# Shaping a minibinder against GltC

A loop phenylalanine, surrounded by greasy and charged side chains, marks this site on the HTH-type transcriptional regulator GltC from Sporomusa. The binder is a helical miniprotein of 75 residues.

Target sequence, possibly a single domain: MEIQLLREFTCLAEHLNFSTAAKQLFIAQPVLSRHIADLEYALGVQLFARNKQSVQLTPIGAVVLAEAKTILAHYDEGIKKIQLAIAGFAGQLKIGFLGAPVKNFFPELISRFRSTYPNVDLHLNQLNLGSLTHALKRGDIDIGFTLSFDLSKLTGYCWQTLYSESLAVVLRHDHPAASQHKISLAALSQENFILLSPEESPGLHNQIIDLCTANGFFPKLAKLSAFPENALLMVESAIGVAILPRHIQVYASPELRFLDIDGGGTGFDVVVIWGEVHANPAVPLFLKELENLQIENRNG

Starting binder: MRSSSEMKDELAARLSAVRRRIERAGGDGESGDEALLELFDFLIEVMKDYPDDPDLIEYALASFAYIVERDEERR

The predicted pose of the binder on its target:
């Protein structure tokens, strides 16, 4: 049984129309019909049922389809690995990331990938939310590690959640609220806020505004910050309070306190993002190593 | 002429008031549109009077766009 028969079968199962599937496969419809009949004869089962109006997959056909997809996926992955080995002795993979969200797993991920694929030249670029999106669109990075903000506005990209996190209030240790573990944002309505620039991420900026307005106020602006790290410095300098992703705490001085926010609407995801159409054969290999790392089991 | 700090305080107060007016309008487009026009006139004044405070201008414009977007979703 040849791989091509499985491809023809899965194509027919997708379209449920012999003429359409044959066109997609670049073969004559009588050829496709004969190949499907040959496959059914070889397996001793009927994969499709035909009525006066349609072609439908049989219950056994559905089982065979699931197995055929698995076989084809493994075959295609093997061919991609062979192609990378033939062409990719000088290949490179460009990865953009935010520093804080990846700190707990990136060294192990990179070390394992380099050991498995020593001939792939890794370029690692630490970026910010806005610059990472820009680098993706320009093709300056192949894979991005970023946050789940503003992703719906990106066409032609896939992403996958690595783990979930929340926003926190950030203030100085000598602030009256600093001894609390949790706070209602209403208690901060008269504070001066350091806000992340909407140009870096409209979605993140607006989530912070949504939280404040849900608590009865528009935040009073102390300063805009392009980077969460600069916002930490401004809070430490007593310029104001901030609402920031909690993971930025890895960069915070001992002078700062991070408070959980009462209520909902604080959540977001850390994601990996890549182009739907990826010319770089190292991308799927890297994503496989990332999947093998089981990051959700590490973040506790 | 107010300082940038005093204008930032007034901007927050104006934004809060416009949001409440739009919410109280409850789908009454004429009352909500009046609130947005008043806010727009105020923002023109901010941009004219405080051209040297890019944070204030950026925040004012982003806050207006935020309110307009939320009002359109509500309608």
């Amino acid at each position: 049984m040849e791989i091509q028969l499985l491809r023809e079968f899965t194509c027919l199962a997708e379209h449920l129309n012999f003429s359409t599937a044959a066109k997609q496969l670049f073969i004559a419809q009588p050829v496709l019909s004969r190949h499907i009949a040959d496959l059914e004869y070889a397996l001793g089962v009927q994969l499709f049922a035909r009525n006066k109006q349609s072609v439908q997959l049989t219950p056994i056909g559905a089982v065979v389809l699931a197995e055929a997809k698995t076989i084809l996926a493994h075959y295609d992955e093997g061919i991609k690995k062979i192609q990378l080995a033939i062409a990719g002795f000088a290949g490179q993979l460009k990865i953009g990331f935010l520093g804080a969200p990846v700190k707990n797993f990136f060294p192990e991920l990179i070390s394992r990938f380099r050991s498995t694929y020593p001939n792939v030249d890794l370029h690692l670029n630490q970026l910010n939310l806005g610059s990472l999106t820009h680098a993706l669109k320009r093709g300056d990075i192949d894979i991005g590690f970023t946050l789940s903000f503003d992703l719906s506005k990106l066409t032609g990209y896939c992403w996958q959640t690595l783990y979930s996190e929340s926003l926190a209030v950030v203030l100085r240790h000598d602030h009256p609220a600093a001894s609390q573990h949790k706070i209602s944002l209403a208690a901060l309505s008269q504070e001066n806020f350091i806000l992340l620039s909407p140009e870096e991420s409209p979605g993140l900026h607006n989530q912070i505004i949504d939280l404040c307005t849900a608590n009865g106020f528009f935040p009073k602006l102390a300063k805009l910050s392009a980077f969460p790290e600069n916002a930490l410095l401004m809070v430490e300098s007593a310029i104001g309070v901030a609402i920031l992703p909690r993971h930025i705490q890895v960069y915070a001085s001992p002078e700062l306190r991070f408070l959980d926010i009462d209520g909902g609407g604080t959540g977001f995801d850390v994601v990996v993002i890549w182009g739907e159409v990826h010319a770089n054969p190292a991308v799927p290999l890297f994503l496989k190593e990332l999947e093998n790392l089981q990051i959700e089991n590490r973040n506790g | 002429m107010r300082s940038s700090s005093e204008m930032k305080d007034e901007l927050a107060a104006r934004l809060s008031a416009v949001r409440r007016r739009i919410e109280r309008a409850g789908g009454d487009g004429e009352s909500g549109d009046e609130a947005l026009l008043e806010l727009f006139d105020f923002l023109i004044e901010v941009m004219k009077d405080y051209p040297d405070d890019p944070d204030l201008i950026e925040y004012a414009l982003a806050s207006f766009a935020y309110i307009v977007e939320r009002d359109e979703e509500r309608r």

Every structure and outcome here comes from computation, with nothing measured in an assay. Each variant is compared with the parent, the best design up to that point.

## Helix 3 and the edge of the site

Does Y66R strengthen the binder's hold on the target? No, predicted binding gets far weaker. In the parent, Y66 on helix 3 lies against target N206, I209, D210 and the loop phenylalanine, F218, and hydrogen bonds to D210 and T213. The variant cannot be placed reliably on the target, which suggests that this parent depends on the ring's contacts.

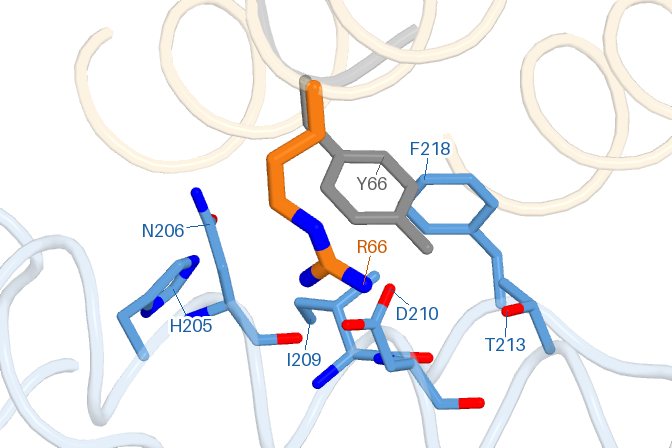
Y66R is overlaid on the parent's pose near target I209, D210 and F218, with the old side chain gray, the new one orange and target residues blue. Here and below, any dashes link polar atoms that lie close in one sampled model; the description keeps to bonds found in a majority of the models.

Would K8I with E58G be preferred over the parent? No, the parent is predicted to bind better. On helix 1, I8 touches target K220 and L221 but lacks the lysine's hydrogen bond to the A222 backbone. On helix 3, G58 gives up a hydrogen bond to target S197 and contact with P198, E199 and L224. Binder S63 also leaves target F218. Either mutation could be responsible.

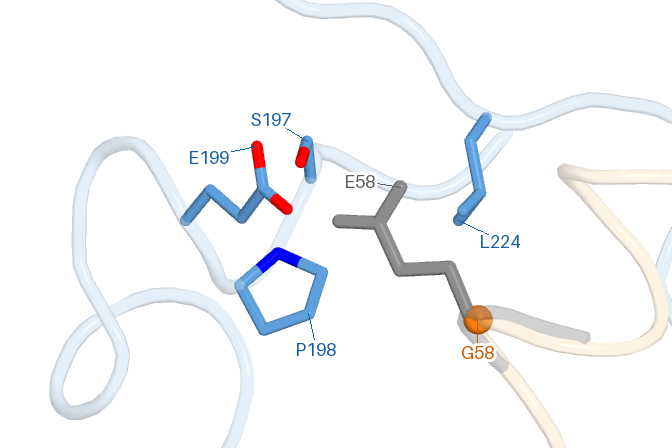
E58G is shown beside target S197, P198, E199 and L224.

## Around the target's F218 loop

Is the binder improved by S16F? The prediction suggests so. S16 on helix 1 hydrogen bonds to the backbone of target F218, whereas F16 rests against T213, G216 and F217. The added buried surface probably outweighs the lost bond, even though binder K8 also leaves target L221 and binder R19 loses its bond to the T213 backbone. This variant becomes the parent.

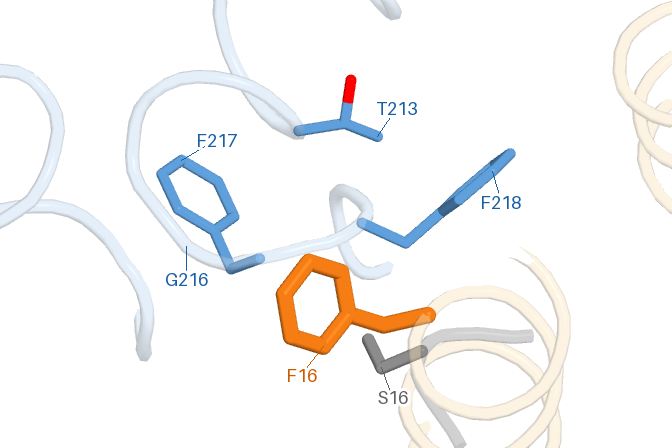
S16F is shown with target T213, G216, F217 and F218.

Does L15M tighten the binder's grip? No, modelled binding gets weaker. Both side chains reach from helix 1 to target F218, and binder K8 even regains target L221, so the contacts do not explain the decline.

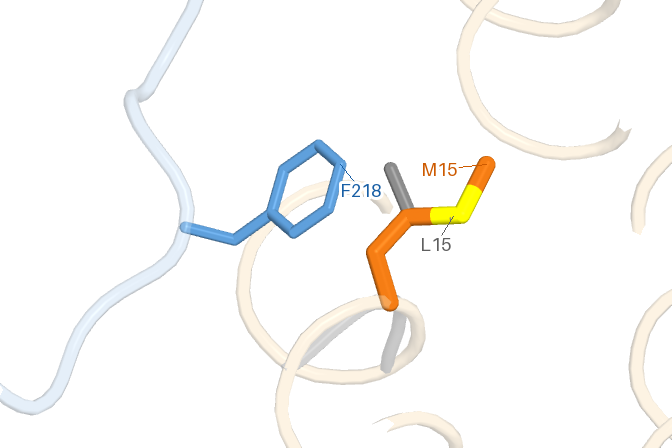
L15M is shown next to target F218.

Would L15M together with S63N engage the target better than the parent? Yes, it is predicted to bind better. M15 and N63 both keep contact with target F218, and N63, on helix 3, adds a hydrogen bond to target H205. Since L15M alone is unfavorable, the gain points to S63N, whose longer amide may reach where serine cannot.

Nearby contacts shift too. Binder R19 gains a salt bridge to target D210 and contact with F218, and binder E58 bonds to the target's E199 backbone. Binder Y66 lets go of target I209, T213 and F218. Both mutations pass into the new parent.

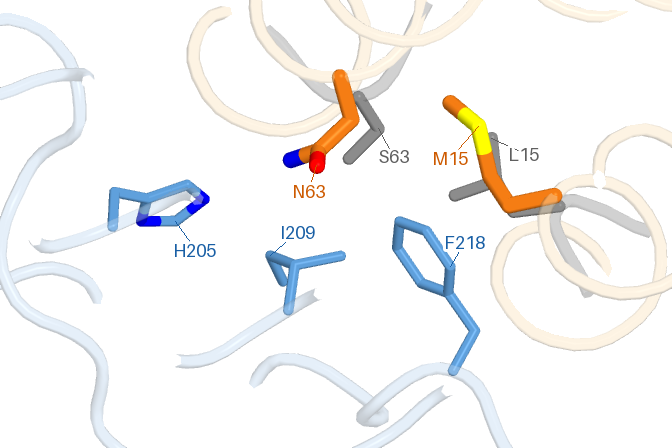
S63N and L15M are shown among target H205, I209 and F218.

## The binder's periphery

Does R20K improve the binder? It appears not; the prediction hardly changes. R20 on helix 1 has no lasting target contact, and lysine keeps the charge while only grazing target T213.

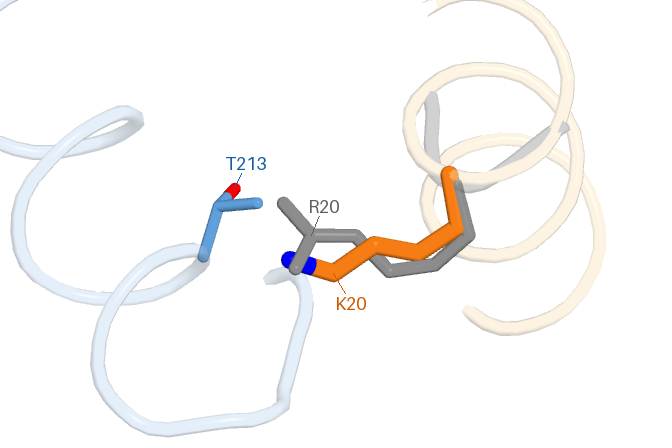
R20K is shown near target T213.

Do I44Q and L61K strengthen the hold? No, computed binding stays roughly where it is. These positions, on helices 2 and 3, make no stable contact with the target before or after mutation, which probably explains the indifference.

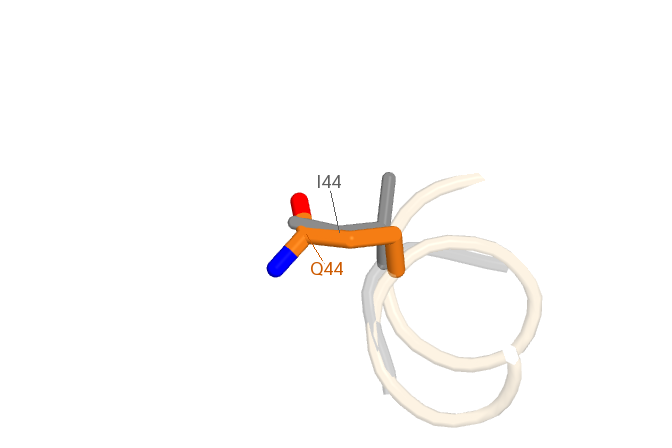
I44Q is shown with no target residue close enough to draw.

## The hydrophobic patch and its charged rim

Would Y59F be preferred over the parent? No, the parent is predicted to bind far better. Y59 on helix 3 nestles among target L195, H205, I209, F218, L221 and L224 and hydrogen bonds to the P219 backbone. Phenylalanine lacks only the hydroxyl, yet no dependable binding arrangement emerges. That hydrogen bond likely fixes the ring within the patch.

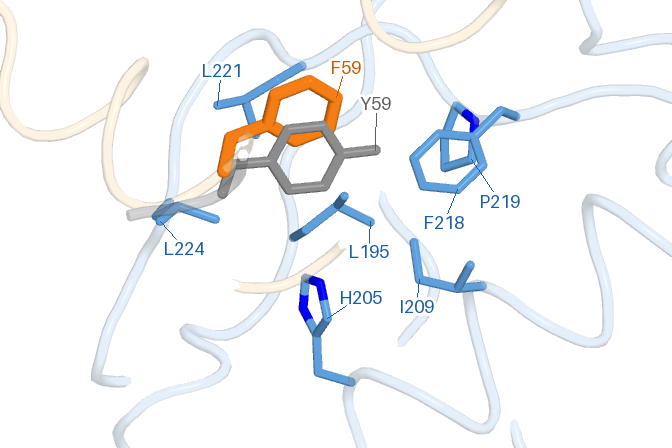
Y59F is overlaid on the parent's pose among target L195, H205, F218, P219 and L221.

Is the binder improved by D9Y with D55Y? It appears not; predicted binding worsens sharply. In the parent, D9 on helix 1 forms a salt bridge with target K220, while D55 on helix 3 pairs with K223 and bonds to the L224 backbone. The variant docks differently: Y9 occupies the patch that held binder Y59, and Y55 meets target P198 and H205. The charge pairs may help orient the binder, though the mutations cannot be judged separately.

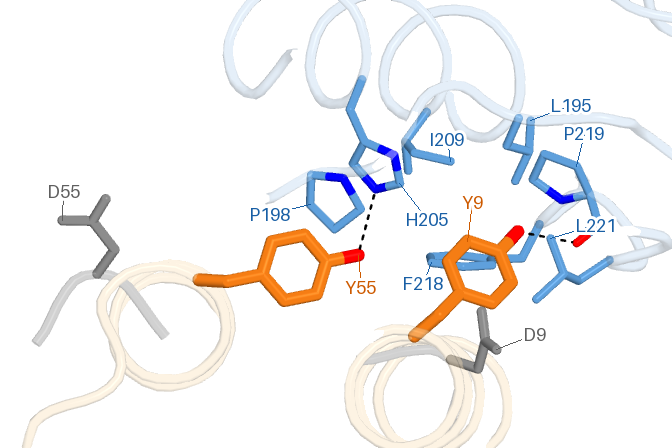
D9Y and D55Y are shown near target P198, H205, F218 and L221, with the parent overlaid on the new pose.

Do A12F and Y66H give a firmer hold? No, modelled binding gets much weaker. A12 on helix 1 touches target F218, and F12 extends to L195 and L221 as well. H66, however, loses the tyrosine's contacts with target N206 and D210, and binder D9 loses its salt bridge to K220. Crowding at position 12, the loss at 66, or both could be the cause.

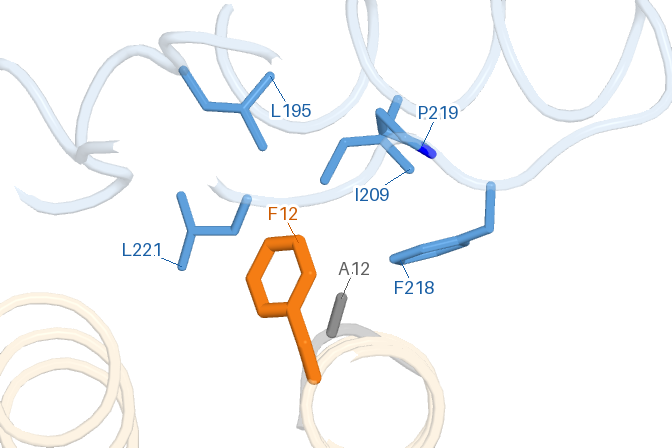
A12F is shown near target L195, F218 and L221, with the parent overlaid on the new pose.

Would D55E with Y66F be the preferred binder? No, the parent is expected to bind far better. E55 keeps the bond to the target's L224 backbone but touches K223 without a salt bridge. F66 meets target P198 and N206 but cannot hydrogen bond to D210. Binder E58 also loses its bond to the E199 backbone. These polar losses plausibly add up, with neither mutation singled out.

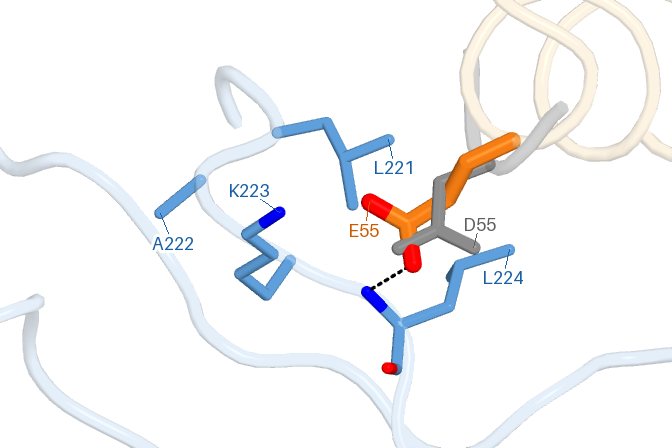
D55E is shown beside target L221, A222, K223 and L224.

Do A12V and E58Q improve the binder? Apparently not; predicted binding falls steeply. The parent's A12 sits against target F218, and its E58 bonds to S197 and the E199 backbone. Glutamine would remove the like-charge encounter with E199, but the variant has no trustworthy placement, so its contacts cannot reveal whether branched valine, the amide or both are at fault.

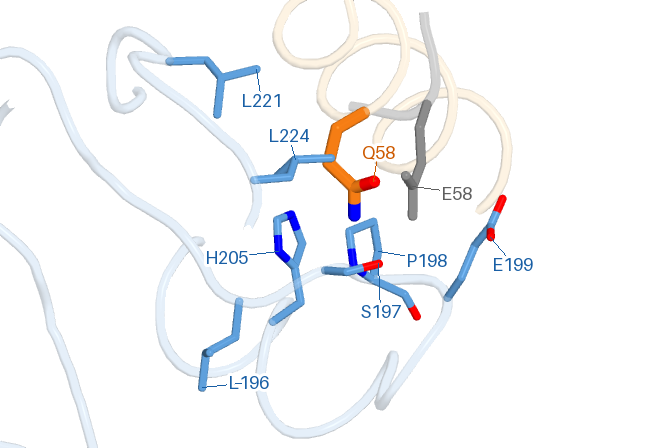
E58Q is overlaid on the parent's pose near target S197, P198, E199 and L224.

## The target's D210 helix and neighboring loop

Does K8A with Y66R strengthen the grip? No, predicted binding stays about level. A8 loses the bond to the target's A222 backbone and merely brushes K220 and L221. R66 keeps contact with target N206 and forms a salt bridge with D210. Elsewhere, binder D9 loses its salt bridge, R19 leaves target F218, and Y59 leaves target L224.

Y66R is very costly in the starting design, but this parent's tyrosine has already released target I209, T213 and F218, so arginine may have less to replace.

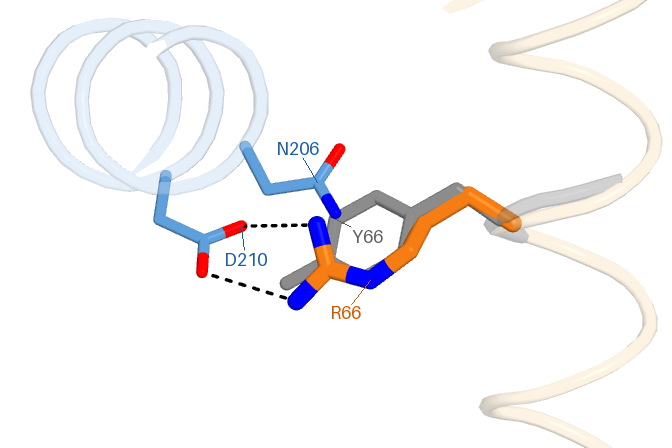
Y66R is shown with target N206 and D210.

Would A12S be favored over the parent? No; neither is predicted to bind better. Serine keeps alanine's contact with target F218 and adds a hydrogen bond to the P219 backbone. The cost of removing water from the hydroxyl may cancel that gain.

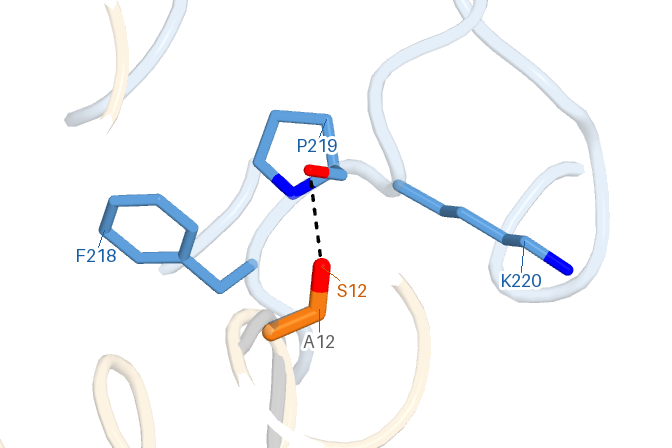
A12S is shown beside target F218, P219 and K220.

Is the binder improved by Y66R with R70M? It appears not; computed binding is essentially unchanged. R66 still touches target N206 but lacks the tyrosine's bond to D210, and M70, also on helix 3, gives up the arginine's salt bridge to that aspartate. Binder R19 still pairs with D210, which may make these losses tolerable.

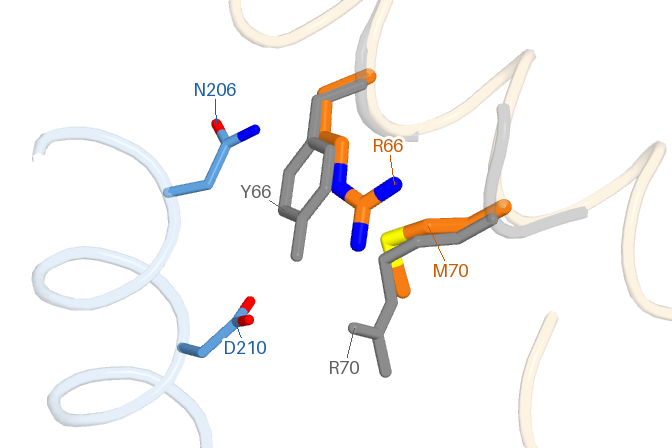
Y66R and R70M are shown with target N206 and D210.

## The interface as a whole

The best design carries L15M, S16F and S63N, and is predicted to bind far better than the starting binder.

Final binder: MRSSSEMKDELAARMFAVRRRIERAGGDGESGDEALLELFDFLIEVMKDYPDDPDLIEYALANFAYIVERDEERR

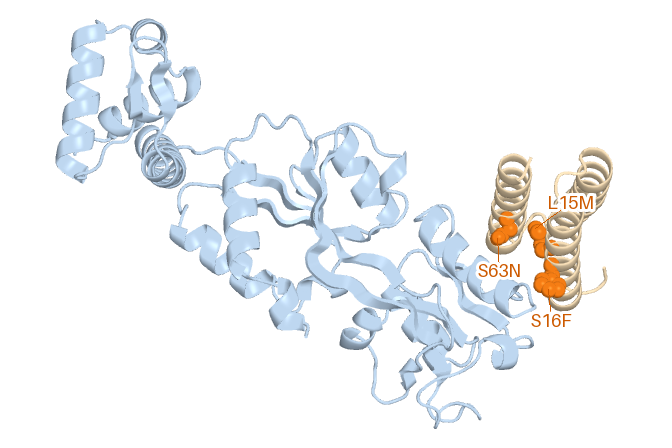
The final complex shows the target in pale blue and the binder in pale orange, with side chains that differ from the start as orange spheres.

The predictions favor a tyrosine at binder position 59, filling the hydrophobic patch and bonding to the target's P219 backbone. They also favor an aromatic ring at 16 against target T213, G216 and F217, and asparagine at 63 reaching target H205. Methionine at 15 is supported only alongside N63.

Less certainly, because the evidence comes largely from paired mutations, they favor a small residue at 12, glutamate at 58, and aspartates at 9 and 55 facing target K220 and K223. Position 66 appears to need tyrosine while it lies against target I209 and F218, but accepts arginine in the later setting. Binder positions 20, 44, 61 and 70 tolerate the mutations tried. The predictions argue against removing the Y59 hydroxyl, and against combinations that enlarge position 12 or strip polar contacts from 55 and 58.